# Side-chain changes in a nanobody against a Paracoccus N-acetyltransferase

The starting design was a nanobody (VHH) modelled against an N-acetyltransferase from Paracoccus, with all three CDR loops touching the enzyme.

Target sequence: MPDYHFRPVDRDDLPMLAEWLRDPLVAEWWPVPDHQLTLVTEDLDRAVMRQFIALHGEKPVGYAQCYPAHHWPAPHFHDLPPDTIAIDVFGAPEGRGHGGAWLRALGDLLLRETSLLVIDPSPDNRRAIRAYEKAGFTGDTVRLDSEGQSVRIMTRLR

Starting nanobody: QLQLVESGGGLVQAGGSMRLSCAASGTISLLRMGWHRQAPGKQRELVARILADYIQYDDSVKGRFTISRDNTKNTVYLQMNSLKVEDTAVYYCAAAEMRPGFGPPGDVYWGQGTQVTVSS

Folding the sequences together gives this model.
Amino acid sequence: MPDYHFRPVDRDDLPMLAEWLRDPLVAEWWPVPDHQLTLVTEDLDRAVMRQFIALHGEKPVGYAQCYPAHHWPAPHFHDLPPDTIAIDVFGAPEGRGHGGAWLRALGDLLLRETSLLVIDPSPDNRRAIRAYEKAGFTGDTVRLDSEGQSVRIMTRLR
Amino acid sequence: QLQLVESGGGLVQAGGSMRLSCAASGTISLLRMGWHRQAPGKQRELVARILADYIQYDDSVKGRFTISRDNTKNTVYLQMNSLKVEDTAVYYCAAAEMRPGFGPPGDVYWGQGTQVTVSS
Repeated sequence: MPDYHFRPVDRDDLPMLAEWLRDPLVAEWWPVPDHQLTLVTEDLDRAVMRQFIALHGEKPVGYAQCYPAHHWPAPHFHDLPPDTIAIDVFGAPEGRGHGGAWLRALGDLLLRETSLLVIDPSPDNRRAIRAYEKAGFTGDTVRLDSEGQSVRIMTRLR
Repeated sequence: QLQLVESGGGLVQAGGSMRLSCAASGTISLLRMGWHRQAPGKQRELVARILADYIQYDDSVKGRFTISRDNTKNTVYLQMNSLKVEDTAVYYCAAAEMRPGFGPPGDVYWGQGTQVTVSS
């Protein structure tokens, strides 16, 4: 069985996360790597944003963050249950191809706490969408976010 | 609360140019700044947005409009060239608090809007 587990991000992870954010495959969808690192760093002090390092054995393979879907204004989530947890992720270069597997494992853990998970990639991010489908997320509805940009609403039920 | 005040709108003939300004009441250096527009009977739509040096344009304005920012003056600009009648709209400045990742921001602040009317 794959040995995926998760631990909280801490400040010692920031150099590694900076490197992952500069990977062109990540930066395409998480633009402005230095700004993204600043945001991740600020959220270390924000309890509403839970931040994890995904591990395969001892090897870090990904970053995940999750938050209550209704915490910030999100018109694209308007009809989701009040306990919905939203997730955003990116993978380590050495974890490439494993994103669906560890996200499925994370989803299994989070669904012990909530009835619904949501992830909202760009509809154009086909690689991410394929990985999310492997992780048990479904849905092809496209909605506009609070800035009028298209996002695909993908959910996973308990 | 961050305040945004647009200026520079008005009447211009097709083919002409106009520059919009958006003055912010606070620091904008870490915000995603943008220009949106709303024509009568239409939904508000993104025109251009900028985060640091990362710039996005709607296809309908690409090559004609330029967004820029001056963080020392907390001001964002929209230079509009080769204006067309279909560019007629109320133009709104927006500032978005970023969250890590693609897409949705935290809070979004909006200005009051400035009218741009392009006559043929």

All structures and binding outcomes here were computed, not measured. Numbering is sequential along each chain and follows no antibody scheme, and residues are the nanobody's unless marked as the target's.

In CDR1 and CDR2, L30 and L51 lay against target H35, while R32 and R49 formed salt bridges with target E147. In CDR3, P100 nestled among several target side chains, and the backbone of G101 hydrogen-bonded to target Q36. Each trial made one mutation in the template, meaning the best design so far.

## Trial 1: Y54→V

Y54, in CDR2, rested on target P31 and V32. The Y54→V variant's affinity was estimated to be lower than the template's. No reliable pose emerged, but valine may be too short to cover this nonpolar patch as a ring does.

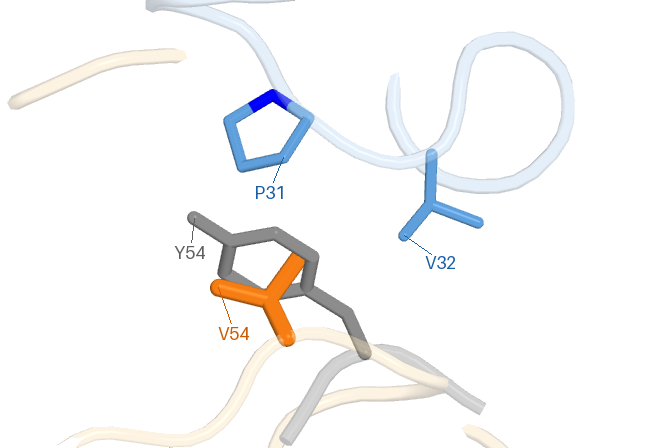
Y54→V beside target P31 and V32, with the old side chain gray, the new one orange and target residues blue. The close-ups each come from a single predicted structure, whose polar contacts are dashed; the text goes by what most predictions agree on, which may be fewer bonds.

## Trial 2: P100→R

P100 touched target W30, L39, V40, D43 and Q65, and its backbone hydrogen-bonded to the last. The P100→R variant showed reduced predicted binding. Arginine formed a salt bridge with target D43 but approached the positive target R46. The pose shifted, and R49 lost its bridge to target E147, suggesting that the long side chain fitted poorly.

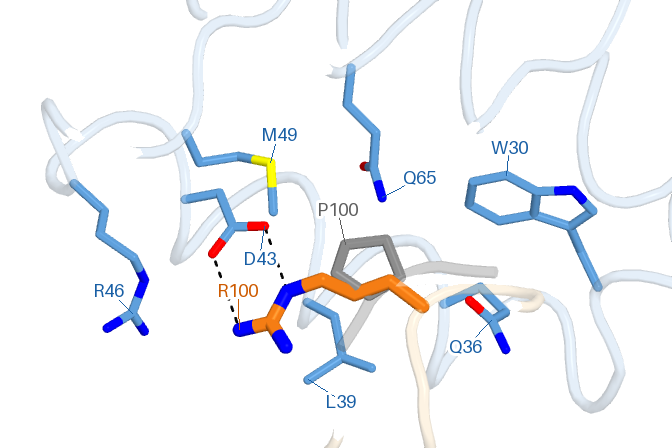
P100→R with target W30, L39, D43, R46 and Q65.

## Trial 3: L30→K

L30, in CDR1, met target H35 through packing and a backbone hydrogen bond. With L30→K, predicted binding went up, and K30 entered the template. Lysine exchanged those contacts for a salt bridge with target E42, while M98 also left target H35. The charge pair apparently outweighed these losses.

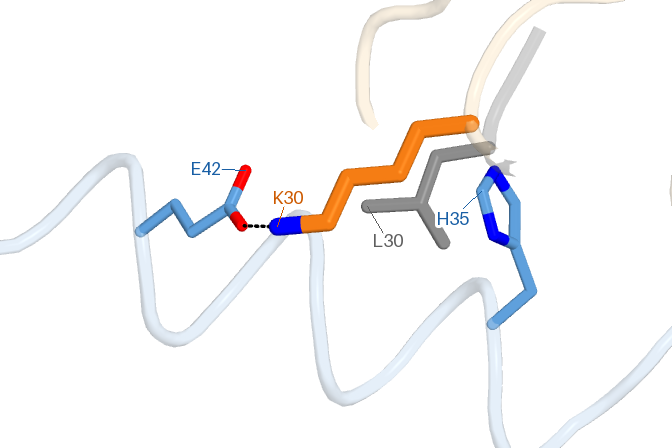
L30→K with target H35 and E42.

## Trial 4: R32→L

R32, in CDR1, paired with target E147. The R32→L variant's affinity was estimated to be far below the template's. It could not be placed with confidence, but leucine offers a carboxylate neither charge nor hydrogen bonds, which probably explains the drop.

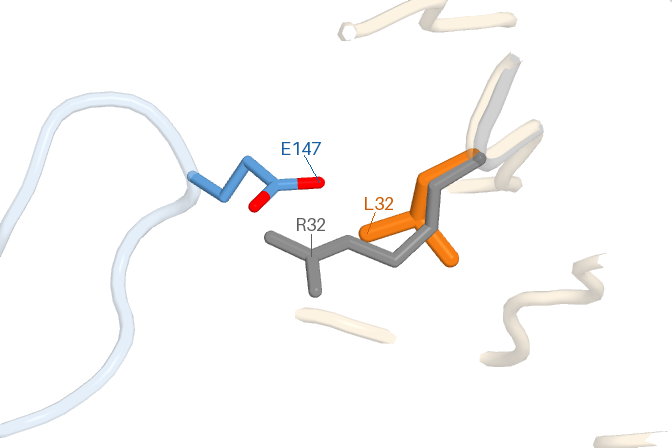
R32→L, laid onto the template's pose, with target E147.

## Trial 5: D107→W

D107, in CDR3, only grazed target W72 and P73. The D107→W variant showed greatly reduced predicted binding. It had no dependable pose, and the sparse original contacts do not explain so large an effect.

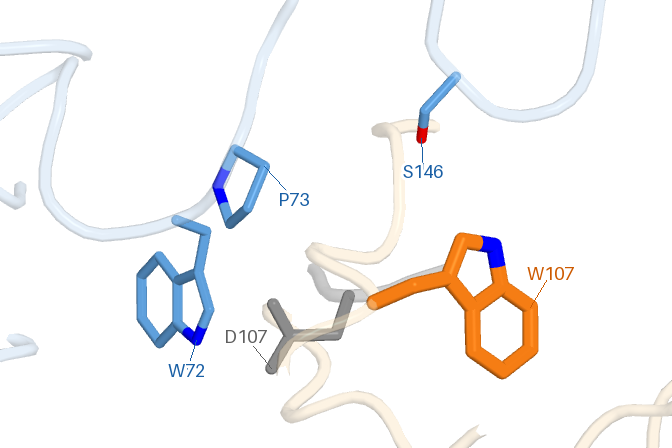
D107→W with target W72, P73 and S146.

## Trial 6: P100→D

The neighbours of P100 included the nonpolar target W30, L39 and V40 and the acidic target D43. With P100→D, predicted binding fell steeply. No trustworthy pose resulted, but burying a negative charge beside another carboxylate is likely to be costly.

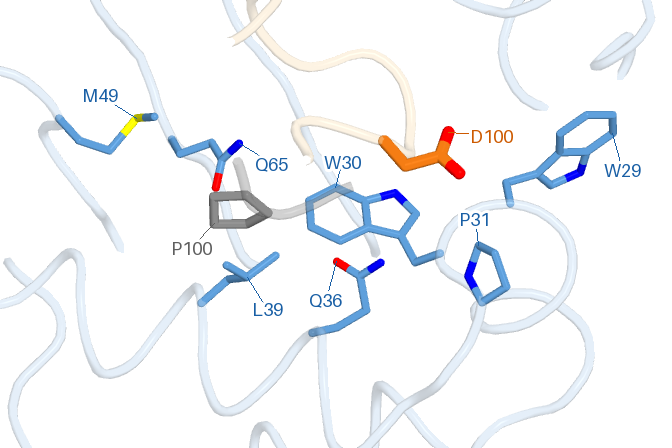
P100→D, laid onto the template's pose, with target W30, Q36, L39 and Q65.

## Trial 7: F102→G

F102, in CDR3, leaned on target P31. Estimated affinity for F102→G was lower than the template's. Glycine merely brushed target W29, W30 and P31, and R99 left target M49, although A96 and V108 gained contact with target E147 and S146, respectively. Removing the ring probably cost packing and loosened the loop.

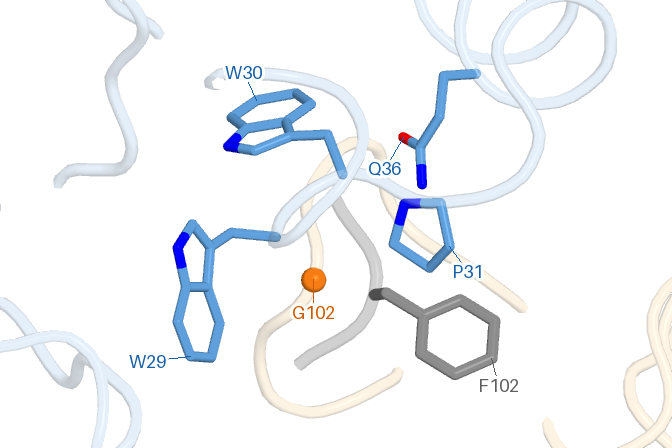
F102→G with target W29, W30, P31 and Q36.

## Trial 8: Y54→N

Y54 still covered target P31 and V32. The Y54→N variant showed much weaker binding in the prediction. Asparagine scarcely reached either residue, and P100 lost contact with target D43. Being polar as well as small, asparagine plausibly suits this patch even less than valine.

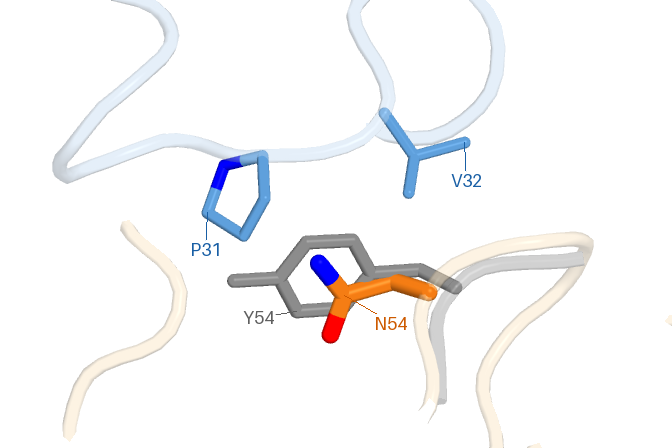
Y54→N with target P31 and V32.

## Trial 9: R32→H

R32 supplied one of the salt bridges to target E147. With R32→H, computed binding dropped sharply. The pose was uncertain, but histidine, shorter and mostly neutral, presumably could not replace the charge pair.

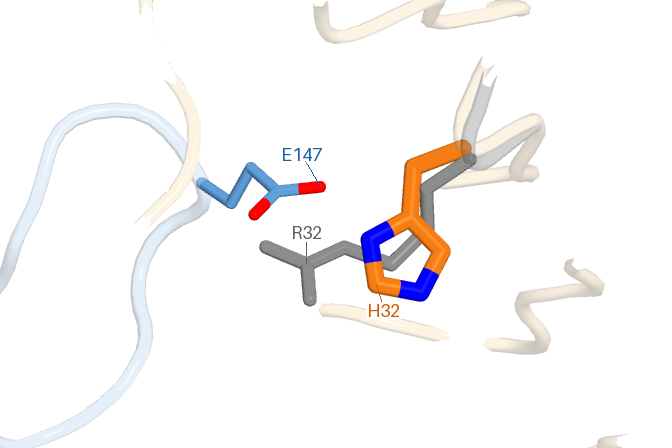
R32→H, laid onto the template's pose, with target E147.

## Trial 10: P100→S

P100 filled the niche between target W30, L39, V40, D43 and Q65. The P100→S variant's affinity was estimated to fall below the template's. Serine kept the backbone bond and the contact with target L39, and added hydrogen bonds to target D43 and Q65. These apparently did not repay the loss of proline's broader packing and rigidity.

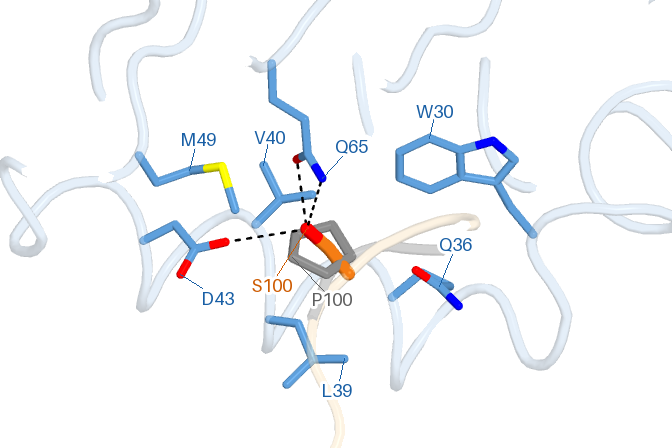
P100→S with target W30, L39, V40, D43 and Q65.

## Trial 11: P105→R

P105, in CDR3, lay against target E147. The P105→R variant showed greatly improved predicted binding, and R105 joined K30 in the template. Arginine formed a salt bridge with target D43 and lay along target W72 and R46, despite the latter's like charge. Elsewhere, R99 gained a salt bridge to target D88 and R49 a hydrogen bond to target Q149, while M98 left target L39. The benefit probably came from both the new side chain and these adjustments, which paired more of the target's acidic groups.

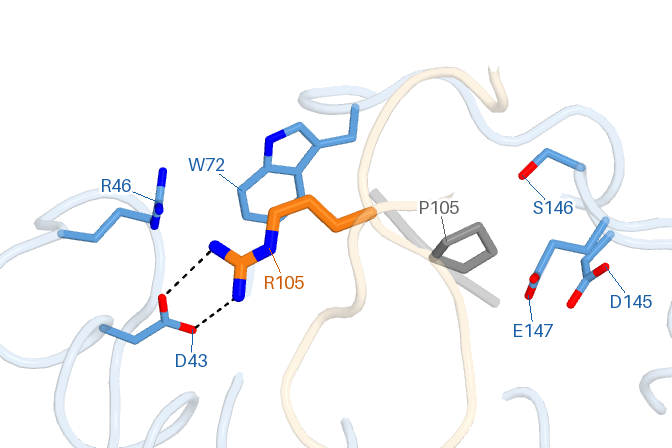
P105→R with target D43, R46, W72 and E147.

## Trial 12: P100→R alongside R105

P100 retained its niche and its backbone bond to target Q65 in the updated template. With P100→R, predicted binding went far down. This time arginine reached target Y67 and formed a salt bridge with target D88, while R99 lost its hold on target Y67. The two arginines may have competed for one site, so a new salt bridge need not be a net gain.

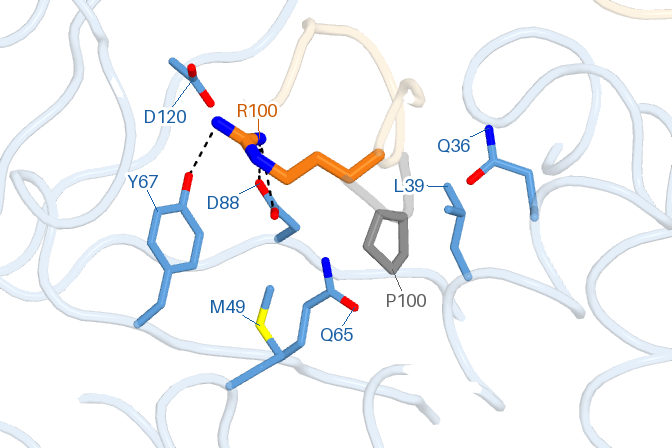
P100→R with target L39, Q65, Y67, D88 and D120.

## Trial 13: L31→Y

L31, in CDR1, made no consistent contact with the target. The L31→Y variant's affinity was estimated to be close to that of the template, which kept leucine. Tyrosine found no lasting partner either, which probably explains the indifference.

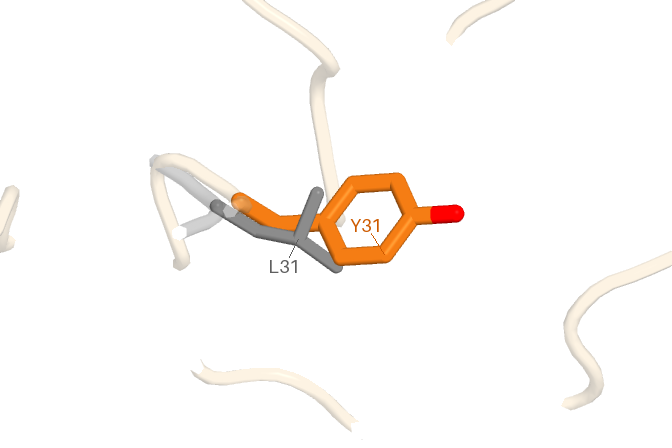
L31→Y, with no target residue near enough to draw.

## Trial 14: R49→E

R49, in CDR2, formed a salt bridge with target E147 and a hydrogen bond with target Q149. The R49→E variant showed severely reduced predicted binding. Glutamate made neither bond and only skimmed target Q149. Reversing the charge likely turned attraction to target E147 into repulsion.

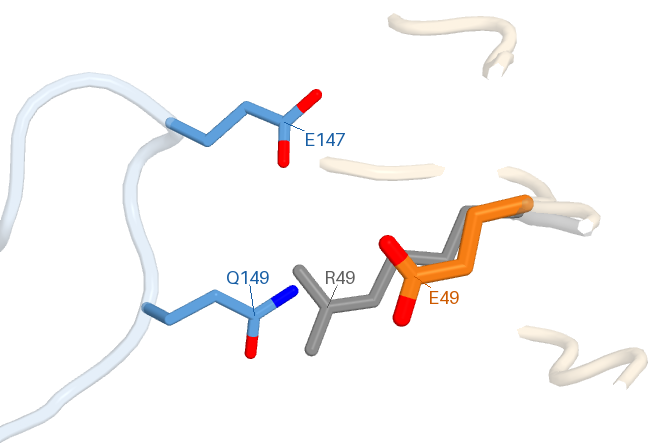
R49→E with target E147 and Q149.

## Trial 15: R32→N

R32 remained paired with target E147. With R32→N, predicted binding went down. Asparagine still touched and hydrogen-bonded to that glutamate, and Q56 gained a hydrogen bond to target Q149. A neutral donor seems to replace the salt bridge only partly. The loss was milder than with leucine or histidine, though those were tried on an earlier template.

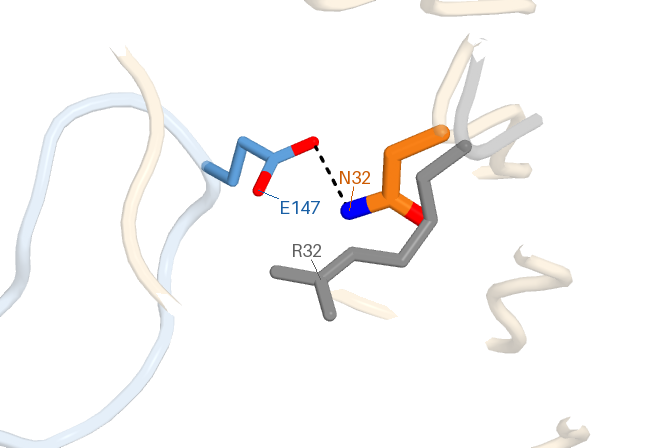
R32→N with target E147.

## Trial 16: A52→V

A52, in CDR2, hardly reached target V32. The A52→V variant's affinity was estimated to be higher than the template's, and V52 was kept. Valine fitted against target V32 and H35, its extra methyl groups probably filling space that alanine had left open.

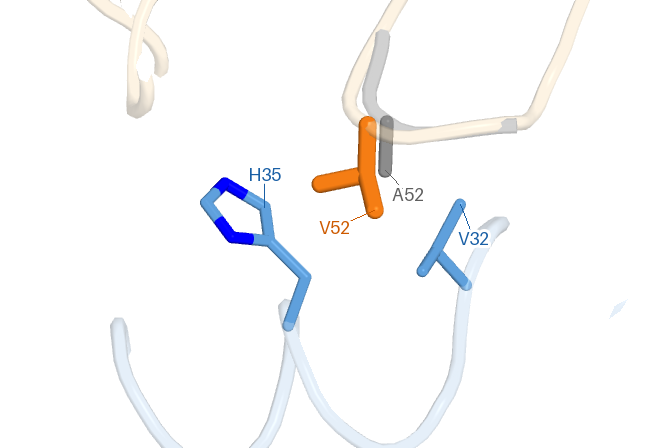
A52→V with target V32 and H35.

## The final design

The best design combined L30→K, A52→V and P105→R. It was predicted to bind far better than the starting nanobody, and its interface was modelled with confidence.

Final nanobody: QLQLVESGGGLVQAGGSMRLSCAASGTISKLRMGWHRQAPGKQRELVARILVDYIQYDDSVKGRFTISRDNTKNTVYLQMNSLKVEDTAVYYCAAAEMRPGFGPRGDVYWGQGTQVTVSS

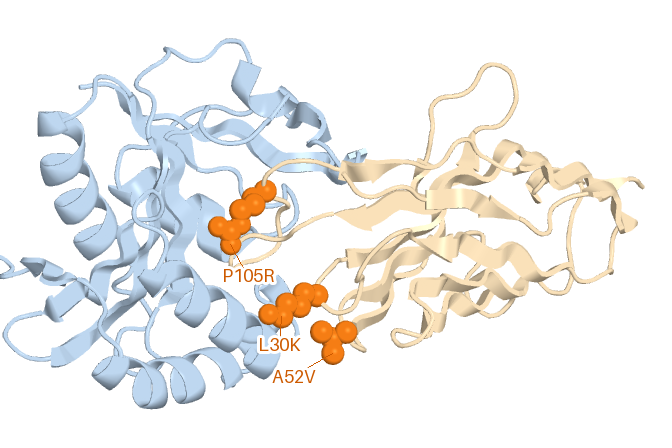
The whole final complex, with the target pale blue, the nanobody pale orange and the side chains that differ from the start as orange spheres.

## What this target wants from a binder

The predictions favor positive side chains facing the target's acids: lysine at 30 for target E42, arginines at 32 and 49 for target E147, and arginine at 105 for target D43. R99 paired with target D88 and D120 in the final model, although it was never varied.

They also favor close nonpolar packing, with proline at 100 in its niche, aromatic rings at 54 and 102 against target P31, and valine at 52 against target V32 and H35. Position 31 accepted either leucine or tyrosine.

The changes to avoid, by these predictions, are removing or reversing the charges facing target E147, shrinking either aromatic side chain, and replacing P100 with a polar or charged residue. Tryptophan at 107 was also strongly disfavored, a reminder that a residue with little target contact is not necessarily free to change.